Mutating a minibinder against a WYL domain-containing protein

The target is a WYL domain-containing protein from Erysipelotrichales.

Target sequence: MQDIRKLDTSADALRNSFDPYAYSKTKMYMYSGEPVAVFLRCHKMILNDVIDQFGQEIILQETKDSDYFIARIYSTETGIMYYAMQYALYCEILEPSELRERVRNNLRKALSVYEKDKA

Starting binder: DEYKRRILEAFIRFTRSKARLLRQVLDNGTFRGNPVITEEARRLLARAEEILRAYAAGELEVVPN

Predicted complex (target, then binder):
Amino acid sequence: MQDIRKLDTSADALRNSFDPYAYSKTKMYMYSGEPVAVFLRCHKMILNDVIDQFGQEIILQETKDSDYFIARIYSTETGIMYYAMQYALYCEILEPSELRERVRNNLRKALSVYEKDKA
Amino acid sequence: DEYKRRILEAFIRFTRSKARLLRQVLDNGTFRGNPVITEEARRLLARAEEILRAYAAGELEVVPN
């Protein structure tokens, strides 16, 4: 993977976590299926990540809870599912309810992997 | 080389679009009731604009991992 940085001798090198190759691969997954509109409830700390992941066509909205915002995005179901699982502590699918339920079920299964007394 | 130029150009196109979104969010007052998110959007916009200035000055390079 490759980084972009500023050439000058400044201690403030423009180190950027953006990865054009990973971004392109994510976009390919997003286009492999039928795009759907998704509403995400996102913790404020992932604002930059949401913008970087879903691009510049997203619509951002405030919520009553100042720690969170809403993002309306268009993406494939596969892309949203991966993102929501990766950021499960900071991101909640509100709609479509079918995708919300799929994430909920996957999180339940993931939790069960870590529970010792399952039988 | 041409591969590195393509990567840099893609990054700059992305950065310009990101700056445009952030300007719209701030100009429209999307988070007017939320000063924390508004300030984060300002910080992100300032960073994007710094990157674009460095590009215009020929001061960015692609670094191998």

All structures and binding effects here are computed, and none has been tested experimentally.

1. As far as binding goes, p.Phe11Tyr is predicted to be neutral. In the binder's first helix, Phe11 lies against target Ile4 and Phe18. Tyrosine keeps only the Phe18 contact, and its hydroxyl finds no steady partner. The starting design remains the baseline.

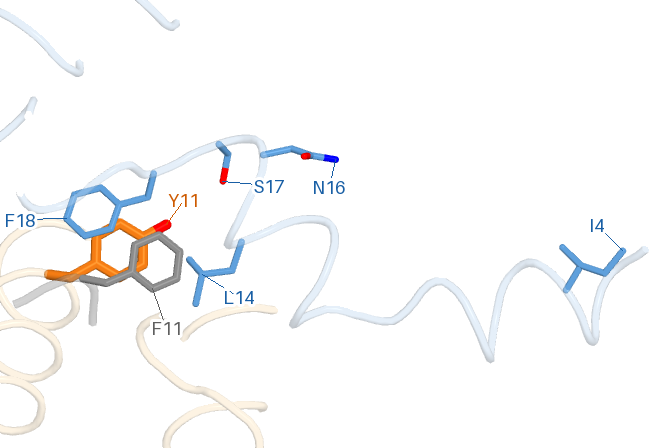
p.Phe11Tyr near target Ile4 and Phe18, with the old side chain gray, the new one orange and target residues blue. These views use one predicted model apiece and draw its polar contacts as dashes; the description keeps to bonds found in a majority of the models.

2. The predicted effect of p.Glu50Tyr on binding is neutral. This second-helix position goes from no steady target contact to just grazing target Lys6, while binder Ile51 loses target Leu14. The ring apparently has little to rest on, and is not kept.

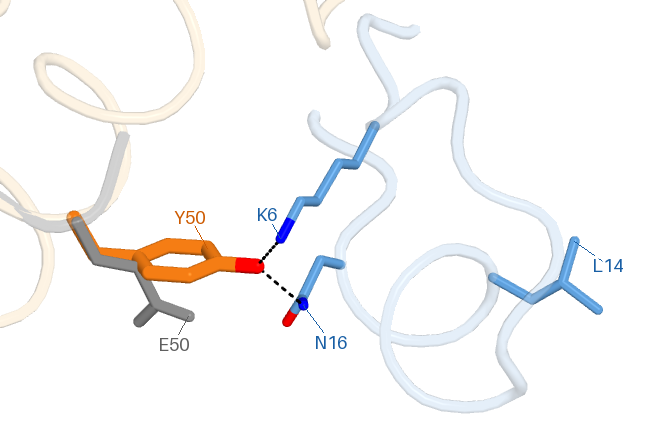
p.Glu50Tyr with target Lys6, Leu14 and Asn16.

3. The p.Gly58Leu variant probably binds about as strongly as the baseline. This loop position trades a glancing contact with target Leu7 for one with Leu14. The binder shifts, giving up target Ile4 and picking up Ser17 and Tyr23, among other exchanges that seem to cancel. Gly58 stays.

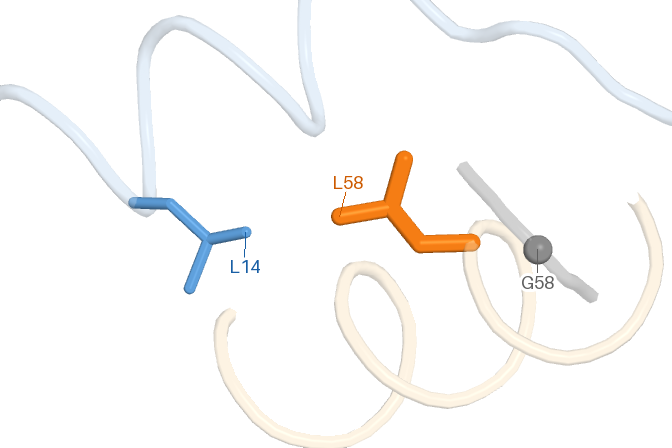
p.Gly58Leu with target Leu14.

4. For p.Phe11Tyr + p.Leu22Ile + p.Val62Ala, the computed call on binding is unfavorable. Tyr11 keeps only target Ile4, and position 22 still just brushes target Ile51. In the binder's tail, Ala62 loses valine's contacts with target Gln2 and Ile4. The pose shifts, and binder Val63 loses its backbone hydrogen bond to target Asp3. A loosened tail is plausible, but no single mutation can be blamed. All three are dropped.

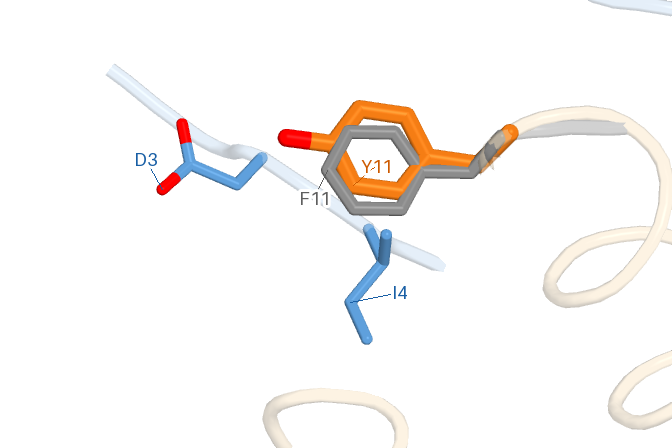
p.Phe11Tyr with target Asp3 and Ile4, the old binder overlaid on the new pose.

5. In the model, p.Glu61Phe appears to improve binding. Glu61, in the tail, touched target Leu7 and made a backbone hydrogen bond to Arg5. Phe61 instead rests against target Ala13 and Ser17, with backbone bonds to Asn16 and Phe18. The first helix also gains contacts with target Pro20, Tyr23 and Ser24 while leaving Ile4. The uncharged ring may favor seating the tail along this target loop. This becomes the baseline.

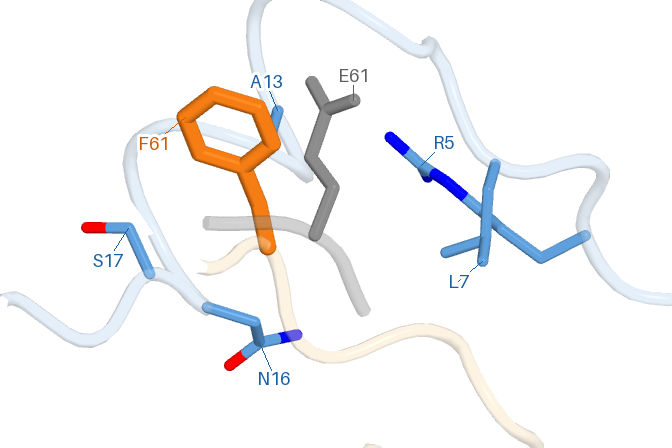
p.Glu61Phe with target Arg5, Leu7, Ala13, Asn16 and Ser17.

6. For target binding, p.Ala41Leu is predicted to be beneficial. Ala41, in the second helix, hardly reaches target Leu47, whereas leucine sits against it. The longer hydrophobic side chain likely fills a gap, and it joins Phe61 in the baseline.

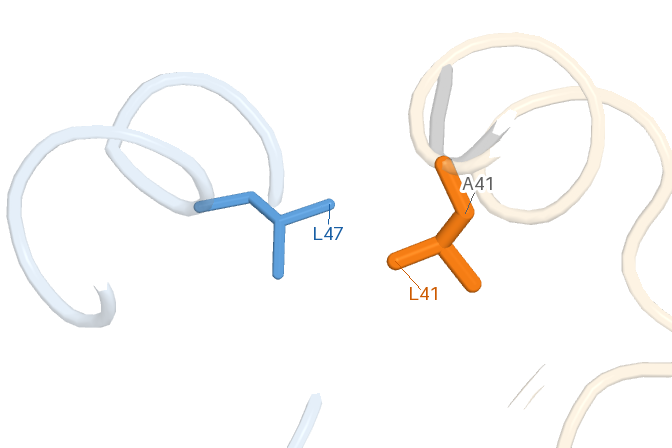
p.Ala41Leu with target Leu47.

7. The modeled effect of p.Leu60Phe on binding is neutral. The ring keeps this tail position's contacts with target Asn16 and Phe18 and adds Ser17. However, binder Arg47 and Ala54 both lose Asn16, perhaps offsetting that gain. Leu60 stays.

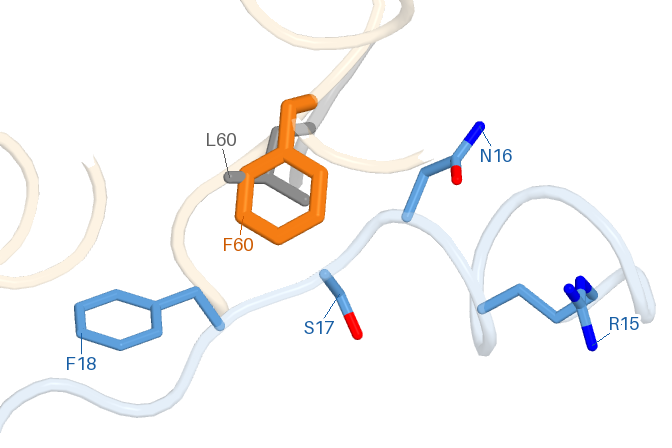
p.Leu60Phe with target Arg15, Asn16, Ser17 and Phe18.

8. The p.Lys4Gln + p.Phe14Ala + p.Leu21Phe variant is expected to bind about as strongly as the baseline. All three sit in the first helix. Gln4 still meets target Pro20, Ala14 loses target Asp52, and Phe21 adds target Gln56 and Leu60 to leucine's Ile51 and Ile58. A gain could be masking a loss, but these mutations are not separated. None is kept.

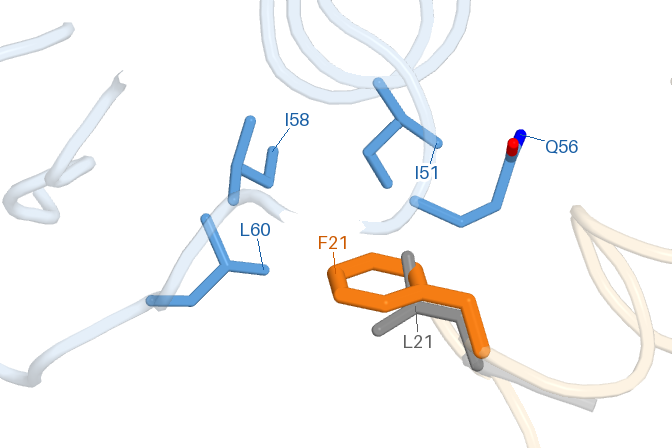
p.Leu21Phe with target Ile51, Gln56, Ile58 and Leu60.

9. On evaluation, p.Val62Ile gets a neutral prediction for binding. Either branched side chain in the tail leans on target Pro20, so the extra carbon seems to add little. The second helix loses some contacts with target Arg15 and Asn16, at no evident net cost. Val62 stays.

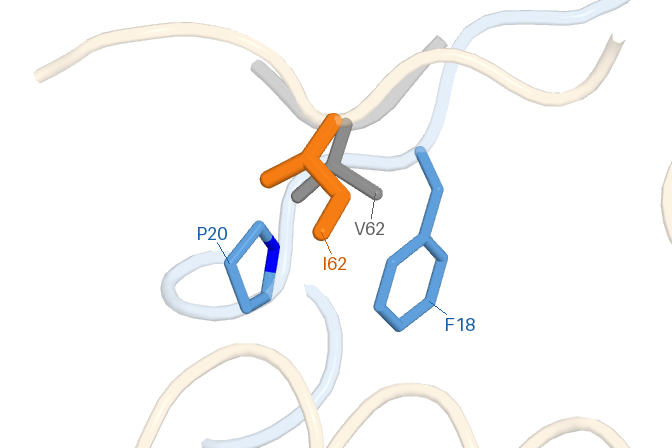
p.Val62Ile with target Phe18 and Pro20.

10. In the prediction, p.Phe31Arg appears to impair binding severely. From the loop between the helices, Phe31 lies against target Leu60, Gln61, Glu62 and Phe69. Arginine holds none of these, even the acidic Glu62, and a new contact between binder Leu21 and target Gly55 does not compensate. This partly hydrophobic surface likely suits a flat ring far better than a flexible, charged chain. Phe31 stays.

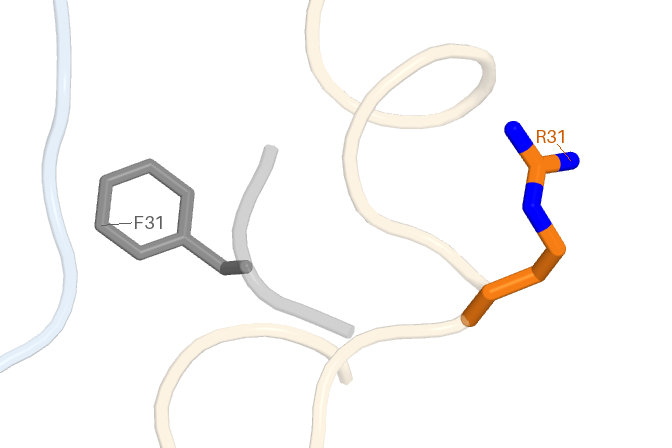
p.Phe31Arg, the old binder overlaid on the new pose, with no target residue near enough to draw.

11. As far as predicted binding goes, p.Leu8Met + p.Glu50Ala + p.Val63Arg is neutral. Met8 keeps target Phe18, while Ala50 gives up a salt bridge to target Arg15. In the tail, Arg63 retains the backbone bond to target Phe18, loses Asp19, and adds hydrogen bonds to Ser17 and the Leu14 backbone. These polar gains and losses may balance. The baseline is unchanged.

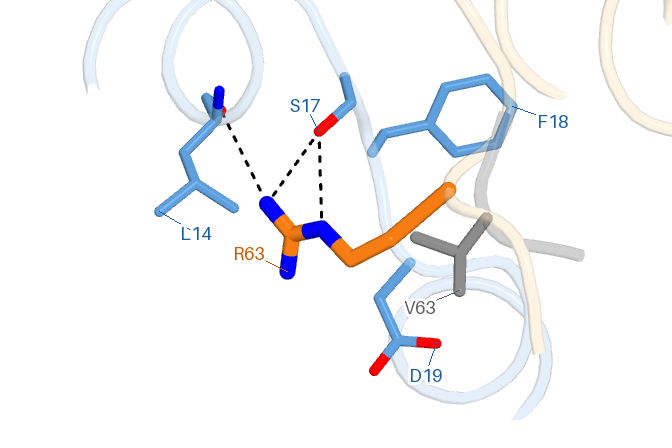
p.Val63Arg with target Leu14, Ser17, Phe18 and Asp19.

12. The computed effect of p.Leu21Met + p.Leu22Arg + p.Arg47Trp on binding is strongly detrimental. In the baseline, Leu21 contacts target Ile51 and Ile58, Leu22 skims Ile51, and Arg47 hydrogen-bonds to target Asn16 and the Arg15 backbone. The variant cannot be placed reliably on the target, so there are no new contacts to explain the result. It is discarded.

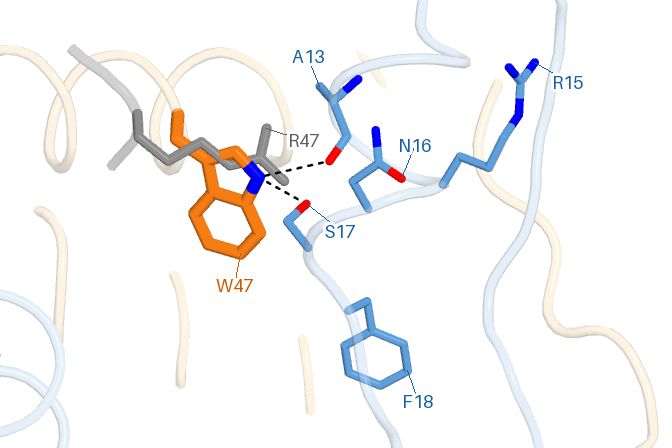
p.Arg47Trp with target Ala13, Arg15, Asn16, Ser17 and Phe18.

13. The p.Ala54Leu variant probably binds as strongly as the baseline. Both side chains reach target Asn16 from the second helix, while binder Arg47 loses Asn16 and Glu50 loses some contact with target Arg15. Extra hydrophobic bulk seems to offer little beside this polar residue, and Ala54 stays.

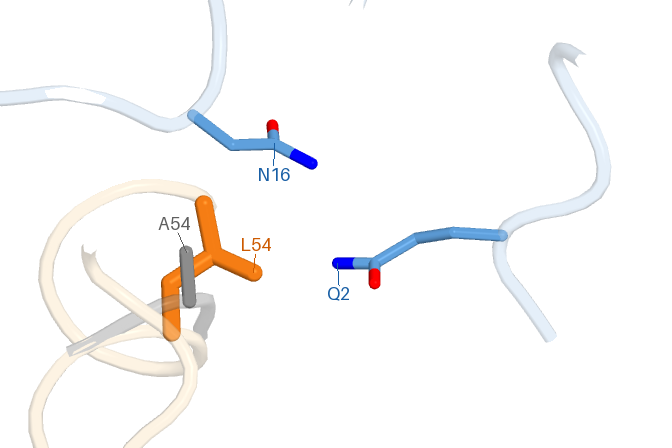
p.Ala54Leu with target Gln2 and Asn16.

14. Evaluated alone, p.Arg47Trp is predicted to be unfavorable for binding. Despite the like charge of target Arg15, this second-helix arginine hydrogen-bonds to its backbone and to Asn16. Tryptophan makes no steady contact. The Asn16 bond also vanished in neutral trials, so the backbone bond or the ring's bulk may matter more. The drop is smaller than in trial 12, suggesting that the mutations at 21 and 22 contributed there. Arg47 stays.

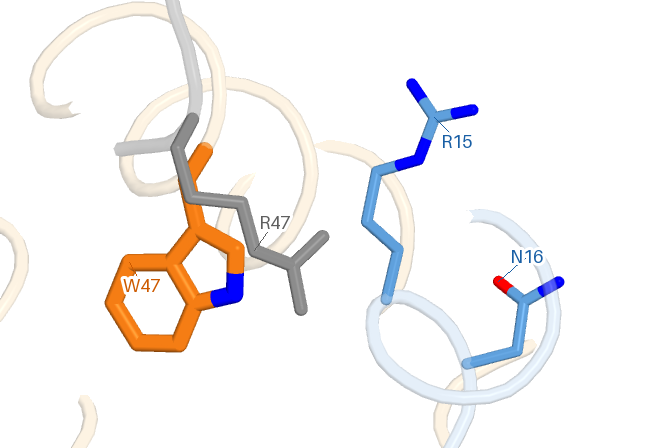
p.Arg47Trp with target Arg15 and Asn16.

15. In the model, p.Lys18Met appears to impair binding greatly. From the first helix, Lys18 forms a salt bridge with target Asp52, hydrogen-bonds to Asn48 and lies along Ile51. With methionine, no dependable binding arrangement emerges. It has similar reach but no charged amine, which suggests that those polar bonds help position the binder. Lys18 stays.

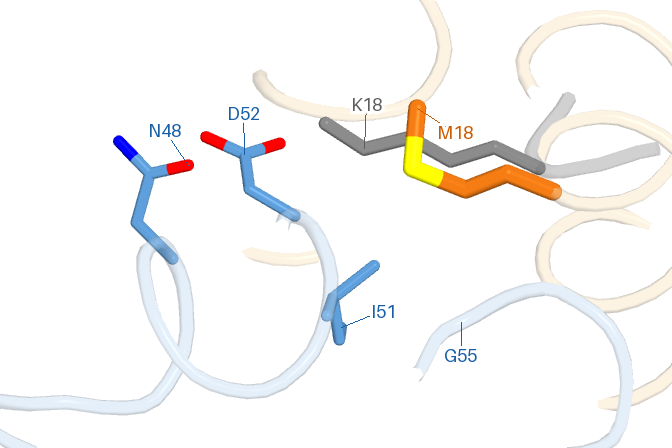
p.Lys18Met with target Asn48, Ile51, Asp52 and Gly55.

16. For target binding, p.Leu8Gly + p.Phe14Lys + p.Thr30Met is predicted to be detrimental. Gly8 loses target Phe18. Lys14 keeps target Asp52, adding a bond to its backbone and a contact with Tyr21, and Met30 settles against target Gln61. The pose shifts, pulling binder Lys4 and Ile7 off target Pro20. Glycine could destabilize the first helix, though its role is not isolated. None is kept.

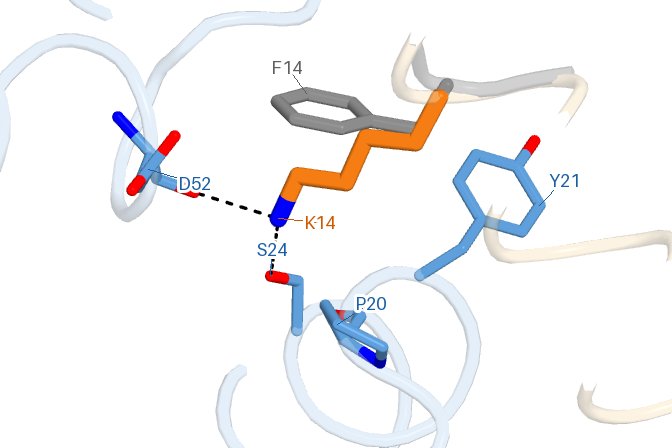
p.Phe14Lys with target Pro20, Tyr21, Ser24 and Asp52, the old binder overlaid on the new pose.

17. The predicted effect of p.Thr30Ser + p.Gly33Ser + p.Glu40Met on binding is favorable. In the connecting loop, position 30 remains marginal, while Ser33 hydrogen-bonds to target Glu62 through both backbone and side chain, where the baseline's glycine has no steady contact. In the second helix, Met40 keeps target Leu47 and adds Lys44. Both the new bonds and a nonpolar neighbor for Leu47 could help, so credit goes to the set. All three are kept.

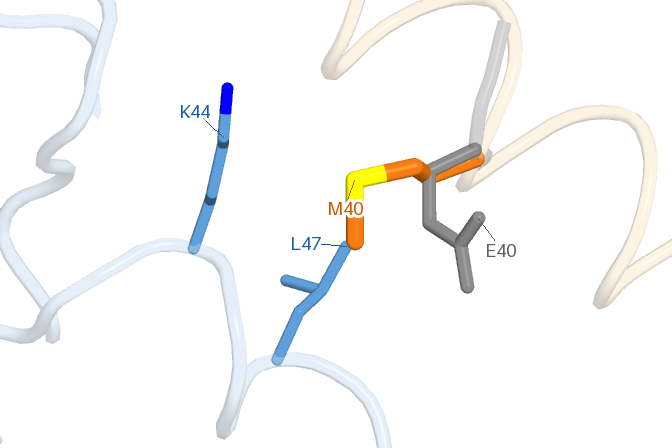
p.Glu40Met with target Lys44 and Leu47.

The best design carries p.Thr30Ser + p.Gly33Ser + p.Glu40Met + p.Ala41Leu + p.Glu61Phe. It has a confidently modeled interface and is predicted to bind far better than the start.

Final binder: DEYKRRILEAFIRFTRSKARLLRQVLDNGSFRSNPVITEMLRRLLARAEEILRAYAAGELFVVPN

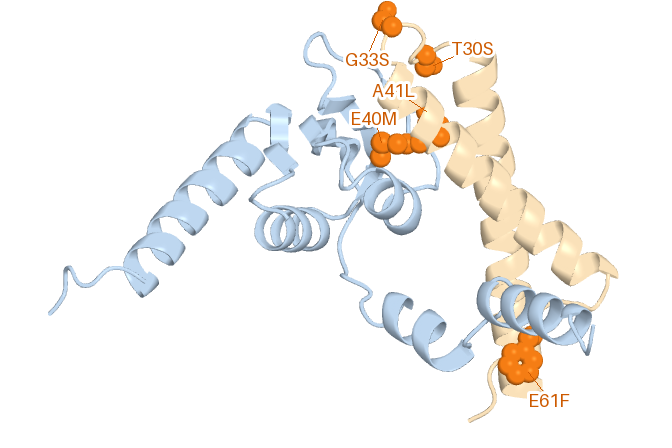
The final complex, with the target pale blue, the binder pale orange and side chains that differ from the start as orange spheres.

The predictions favor two anchors above all: a lysine at binder position 18 facing target Asn48 and Asp52, and an aromatic ring at 31 against target Leu60 and Phe69. They also favor hydrophobic side chains around target Leu47, especially leucine at 41, and phenylalanine at 61, with the tail's backbone bonded to target Asn16 and Phe18. Binder Ile7, Leu8 and Phe11 supply nonpolar cover for Phe18, and Arg47 supplies hydrogen bonds to the same target loop. Ser33 facing target Glu62, and Met40, are supported only as part of a combination.

The models argue against removing the charge at 18, putting a charge in place of the ring at 31, or placing tryptophan at 47. Combinations that strip side chains from 8 or 62 also fare worse, and simply adding bulk at 50, 54, 58, 60 or 62 brings no predicted gain.